The target was a ParB N-terminal domain-containing protein from Kiloniella litopenaei, and the sequence used may represent just one of its domains.

Target sequence: MKISKSSGKLFPIKKMLIKLLGIDRFGRKKVLKVHTLNIDEIYVPAGRRKELDPEKLKLTADKIMEETEQNPISVRQGKGRYVLLRGVHRLEARKALGETTIKGHILQAKQR

The site lay mainly on two helical stretches of the target, one bearing P54, L57, K58, A61, D62 and M65, the other E92, K95, A96 and L97. Around them were R49 and the loop residues I39, D40, L52, G98, E99 and T100. The starting design, a minibinder of 67 residues, faced this surface with its second and third helices.

Starting sequence: SRRRREFIRALREALEAIERASSREELQREARELRSAMERLGANPEETKAYKRVLKAFLIAYYAASQ

Nothing was tested in the laboratory, so all structures and binding effects described here were computed. Each candidate was made from the working design, the best up to that point, and compared with it.

The first candidate carried K52->E in the binder's third helix, where the lysine lay against target M65 and E66. Predicted affinity decreased sharply. The binder could not be placed with confidence, perhaps because a negative charge now faced the acidic E66.

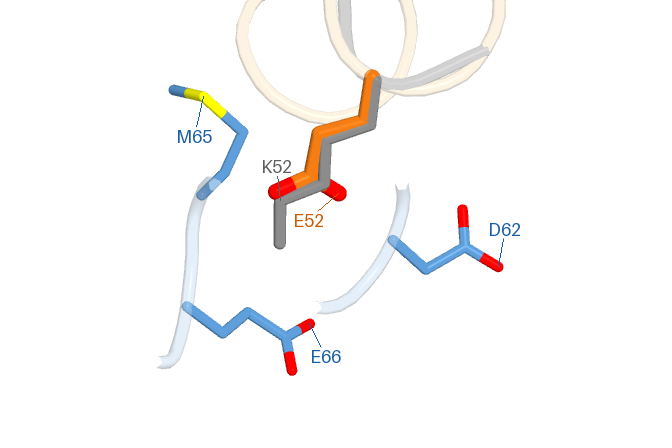
K52->E overlaid on the earlier pose near target D62, M65 and E66, with the old side chain gray, the new one orange and target residues blue. Each close-up shows one of several predicted models, with close polar atoms joined by dashes; only those that persist from model to model count as bonds in the text.

Q28->N + A31->G altered the second helix. The binder's Q28 had hydrogen-bonded to the backbone of target K95 and touched A96 and G98, while its A31 rested on target L97. A large predicted loss followed, with no reliable binding arrangement. Asparagine has less reach and glycine tends to destabilize helices, so either could have contributed.

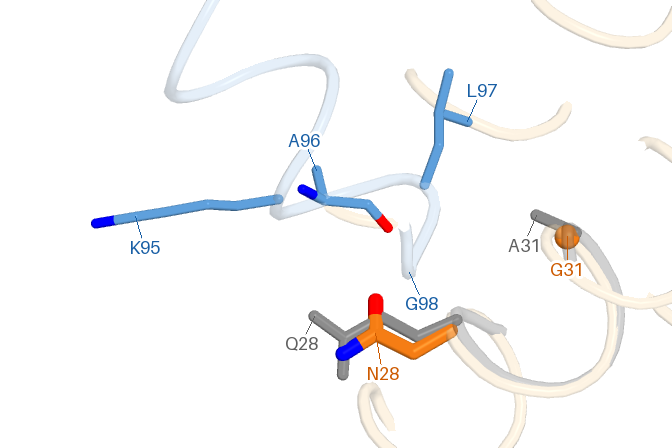
Q28->N + A31->G on the earlier pose, beside target K95, A96, L97 and G98.

In K52->L + L59->A, the lysine next to target M65 and E66 was replaced along with a third-helix leucine that packed against target A61, A93 and L97. Predicted affinity decreased, and the pose became uncertain. Alanine may have left that hydrophobic patch underfilled, although the missing lysine could also have mattered.

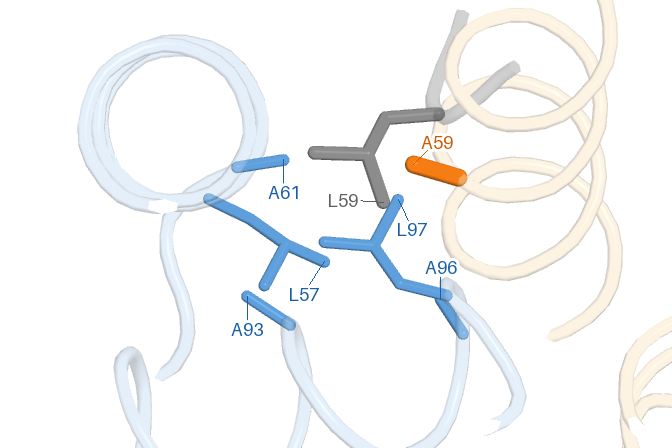
L59->A with target L57, A61, A93, A96 and L97.

F58->I + L59->N changed the same leucine and its neighbor, a phenylalanine that only grazed target L97. The predicted loss was large, and no dependable pose emerged. Burying a polar amide among nonpolar groups is usually costly, but this effect could not be separated from removal of the ring.

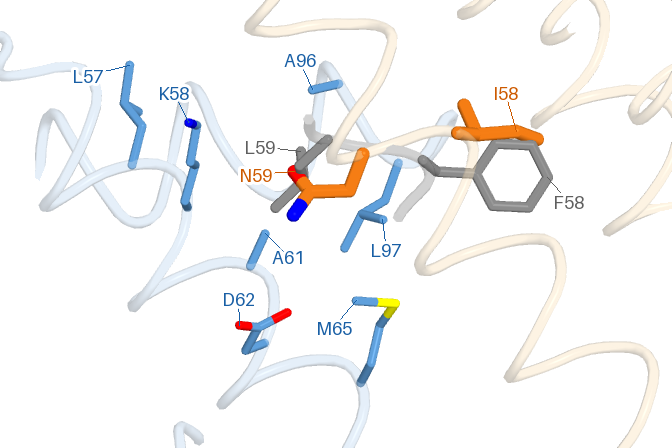
F58->I + L59->N near target L57, A61, M65 and L97.

The next candidate, A31->I + R32->I, replaced the alanine on target L97 and an arginine that lay against target G98 and hydrogen-bonded to its backbone. It gave a predicted loss and an unresolved placement. Isoleucine's side chain cannot form that bond, and it may also have been too bulky at position 31.

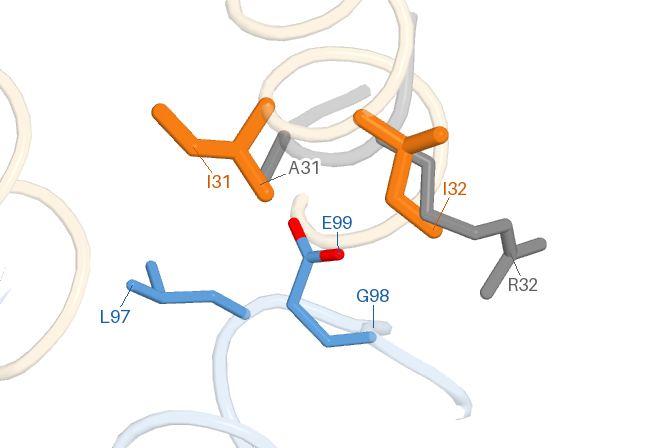
A31->I + R32->I superimposed on the earlier pose, with target L97, G98 and E99.

R35->D reversed the charge of a second-helix residue that formed a salt bridge with target E99 while sitting near the positive R94. Predicted affinity fell, leaving the pose in doubt. The attraction to E99 had probably outweighed any repulsion from R94.

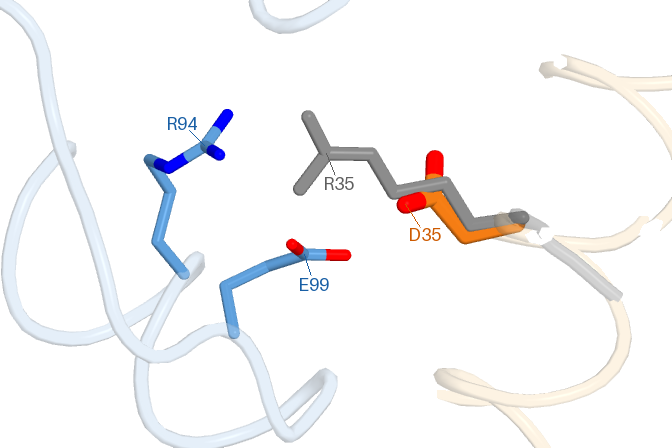
R35->D laid onto the earlier pose between target R94 and E99.

R32->N + Y63->K exchanged the arginine bonded to target G98 and a third-helix tyrosine that covered target L57 and A96. The result was a large predicted loss, without a trustworthy pose. A charge on that nonpolar surface was one possible cause, and the shorter reach at position 32 another.

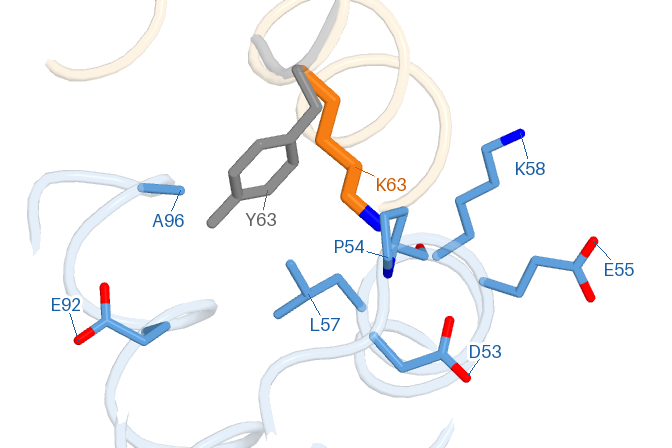
Y63->K on the earlier pose, near target P54, L57, K58, E92 and A96.

Y63->I addressed the tyrosine over target L57 and A96 alone. Predicted affinity increased greatly, and this candidate became the working design. The isoleucine packed against target P54, L57 and K58, and the binder shifted, allowing its R24 and R32 to form salt bridges with target E92 and D40, respectively. Binder Q28 now rested on target K95, giving up its hydrogen bond and its contact with G98, and binder A31 eased away from target L97. The compact, branched side chain seemed to permit a better seating of the whole binder.

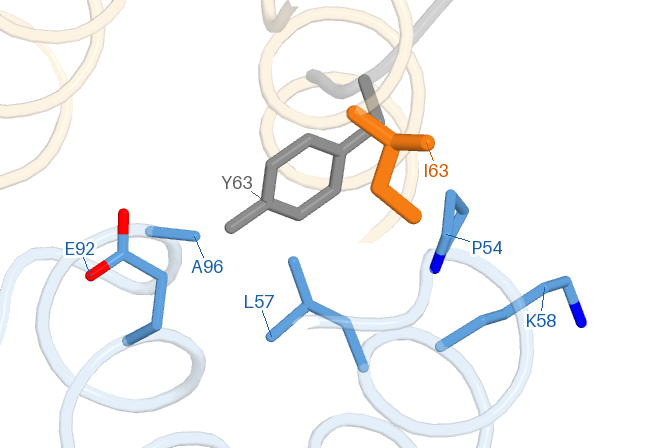
Y63->I with target P54, L57, K58, E92 and A96.

L55->N replaced a third-helix leucine in contact with target M65 and L97. A steep decrease in predicted affinity resulted. No convincing pose was found, probably because a small polar group was a poor partner for those hydrophobic side chains.

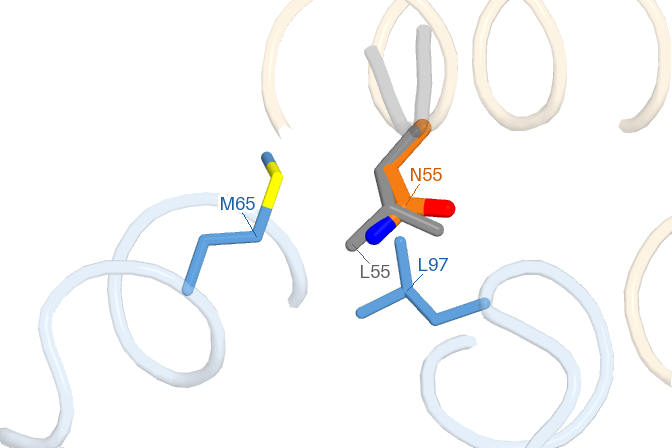
L55->N beside target M65 and L97.

I63->L substituted an isomer for the isoleucine on target P54, L57 and K58. Predicted affinity decreased. Leucine reached only P54, and the salt bridge from binder R24 to target E92 disappeared. As the residues differ only in branching, shape appeared to matter here beyond hydrophobicity.

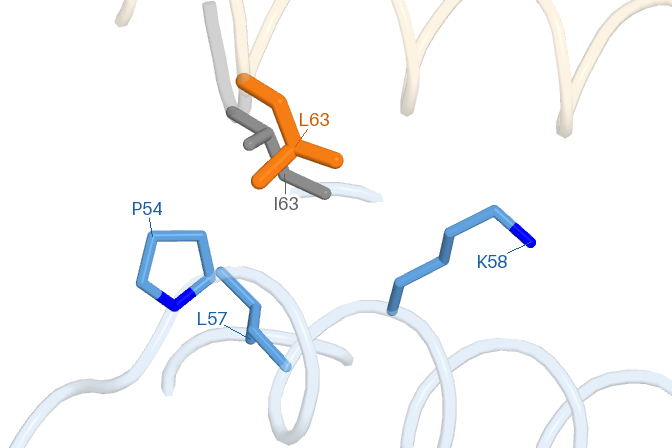
I63->L with target P54, L57 and K58.

Y62->I concerned a third-helix tyrosine that, in the working design, hydrogen-bonded to target E92 and packed against E92 and A96. This brought a large predicted loss and no well-defined complex. Isoleucine offers neither the hydroxyl nor the broad ring, and either may have been needed.

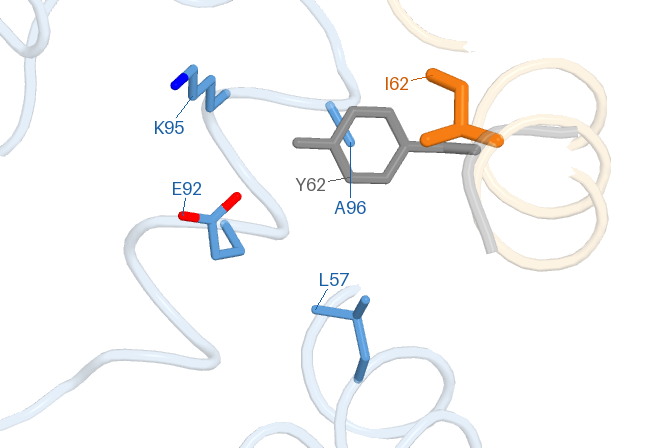
Y62->I near target L57, E92, K95 and A96.

A31->M lengthened a binder residue that only brushed target A96, L97 and G98. Predicted affinity dropped steeply, and the binder lacked a secure placement. The gap beside the alanine was probably too narrow for methionine.

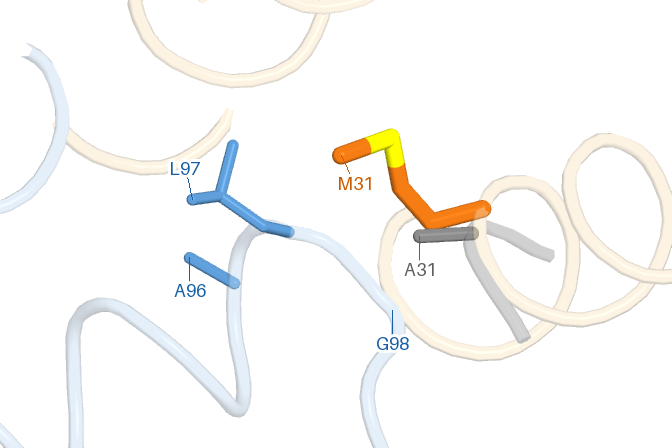
A31->M facing target A96, L97 and G98.

I63->W put a large aromatic group in place of the isoleucine against target P54, L57 and K58. The outcome was a predicted loss. Tryptophan touched target L57 and A93, and the binder moved, recovering contacts of the starting design: its Q28 bonded to the target K95 backbone, its A31 met target L97 and its K56 met target A61. The salt bridges from binder R24 and R32 were lost, as was Q28's packing on K95. Like tyrosine, the bulky ring seemed to hold the binder in a less favorable position.

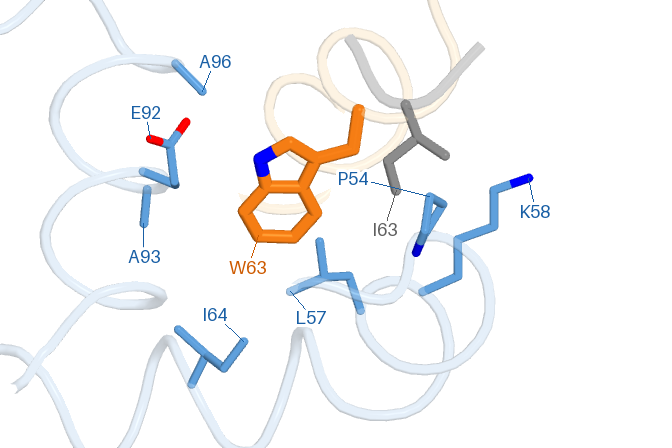
I63->W among target P54, L57, K58, A93 and A96.

L55->W enlarged the leucine lying on target M65 and L97. Predicted affinity decreased greatly, and the pose could not be established. Taken with the asparagine result, this suggested a space suited to a nonpolar side chain of moderate size.

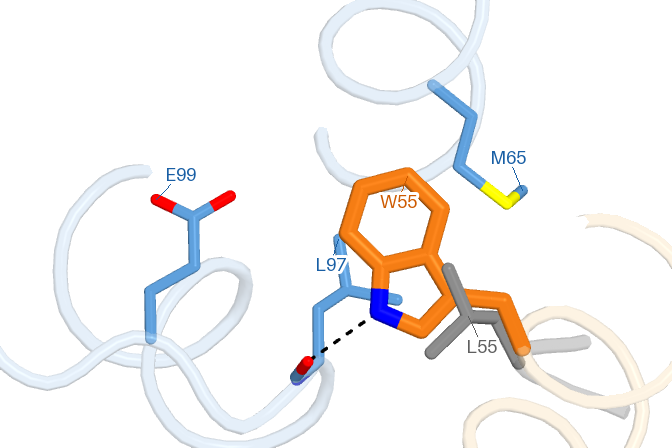
L55->W with target M65, L97 and E99.

With R24->F, the second helix gave up the arginine paired with target E92. A large predicted loss ensued. Phenylalanine found no lasting contact, and binder Y62 stopped packing against E92. The arginine may therefore have both complemented the target's charge and supported the neighboring fit.

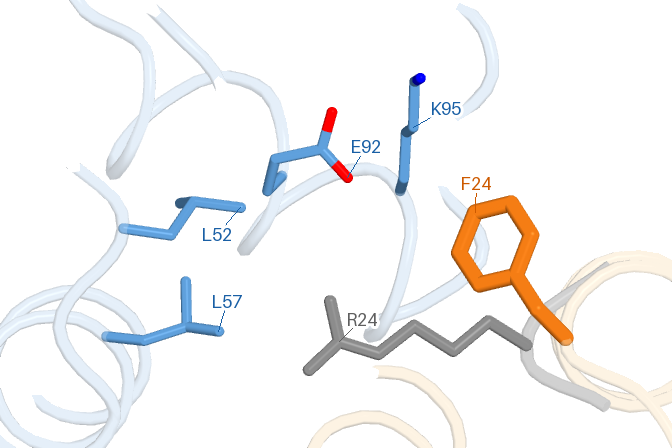
R24->F near target L52, L57, E92 and K95.

Q28->K introduced a positive charge where the binder's glutamine rested on target K95. Predicted affinity was much lower, and the model settled on no clear pose. Repulsion between the lysines was a plausible explanation.

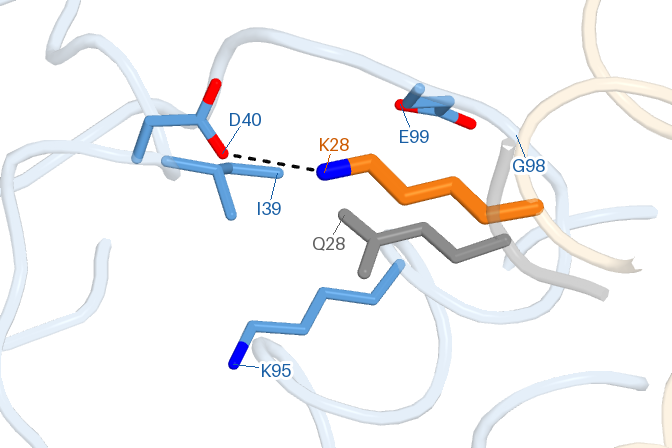
Q28->K with target I39, D40, K95, G98 and E99.

A37->T changed a second-helix alanine that had no stable contact with the target. Predicted affinity increased, and the threonine was kept in the working design. It made no stable contact either, so the interface did not explain the gain.

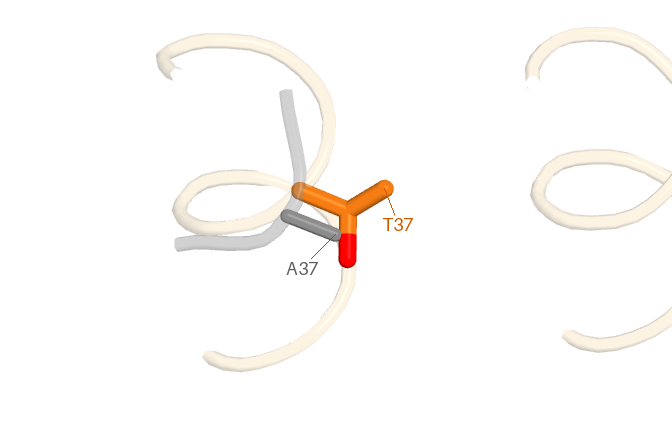
A37->T, with no target residue near enough to be drawn.

L59->V + I60->D altered adjacent third-helix residues, of which the leucine now touched target K58 and A61 and the isoleucine had no consistent partner. The pair produced a predicted gain, and both changes were carried forward. Valine packed against target A61 and L97, and aspartate formed a salt bridge with target K58. Binder K56 lost a salt bridge to target D62, and binder Y62 its packing on target E92. The new charge pair, the valine's fit or both may have outweighed these losses.

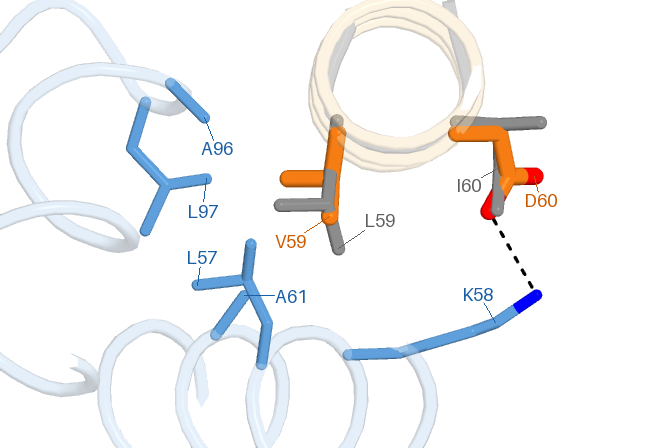
L59->V + I60->D with target L57, K58, A61, A96 and L97.

R32->L + Y62->W replaced an arginine that paired with target D40 and touched G98 and T100, and a tyrosine that bonded to target E92 and lay on A96. Predicted affinity decreased. Leucine retained only the T100 contact, whereas tryptophan kept the tyrosine's interactions and also reached target K95. Binder K52 gained packing on target M65, but binder R35 lost a hydrogen bond to the target L97 backbone. The missing D40 salt bridge was a likely cause, though neither change was tested alone.

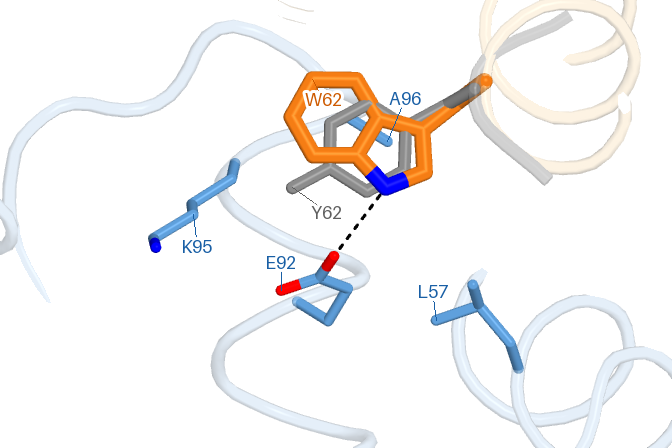
Y62->W beside target L57, E92, K95 and A96.

The best design overall thus combined Y63->I, A37->T and L59->V + I60->D. It showed a large predicted gain over the start, and its interface was modelled with confidence.

Final sequence: SRRRREFIRALREALEAIERASSREELQREARELRSTMERLGANPEETKAYKRVLKAFVDAYIAASQ

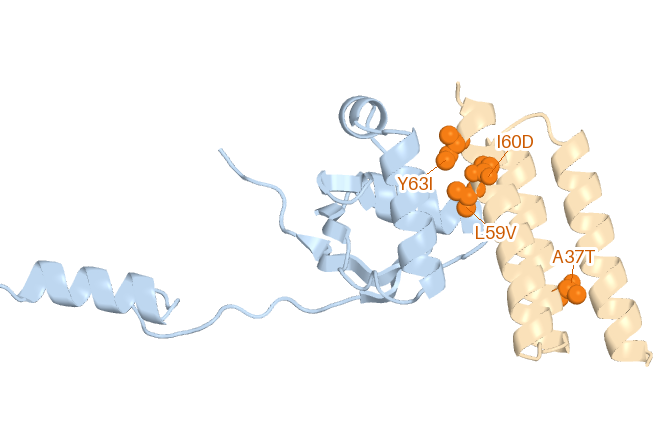
The final complex, with the target pale blue, the binder pale orange and side chains that differ from the start as orange spheres.

For this target, the predictions favored a center of modestly sized aliphatic side chains on the binder's third helix. Leucine at 55 covered target M65 and L97, valine at 59 met A61 and L97, and isoleucine at 63 fitted P54, L57 and K58 better than leucine, tyrosine or tryptophan. Beside them, tyrosine at 62 supplied a hydrogen bond to target E92 and a ring against A96.

Around this center they favored complementary polar groups: binder R32 toward target D40, R35 toward E99, D60 toward K58, K52 at the M65 backbone and a neutral Q28 against K95. The evidence for R32, V59 and D60 came only from paired changes. Arginine was preferred to phenylalanine at binder position 24, although in the final model it lay near the like-charged target R49 and its bridge to E92 was no longer evident. Threonine was favored at 37 for no visible reason. The predictions argued against acids at binder positions 35 and 52, lysine at 28, a long side chain at 31, a polar residue at 55, and bulky rings at 55 or 63.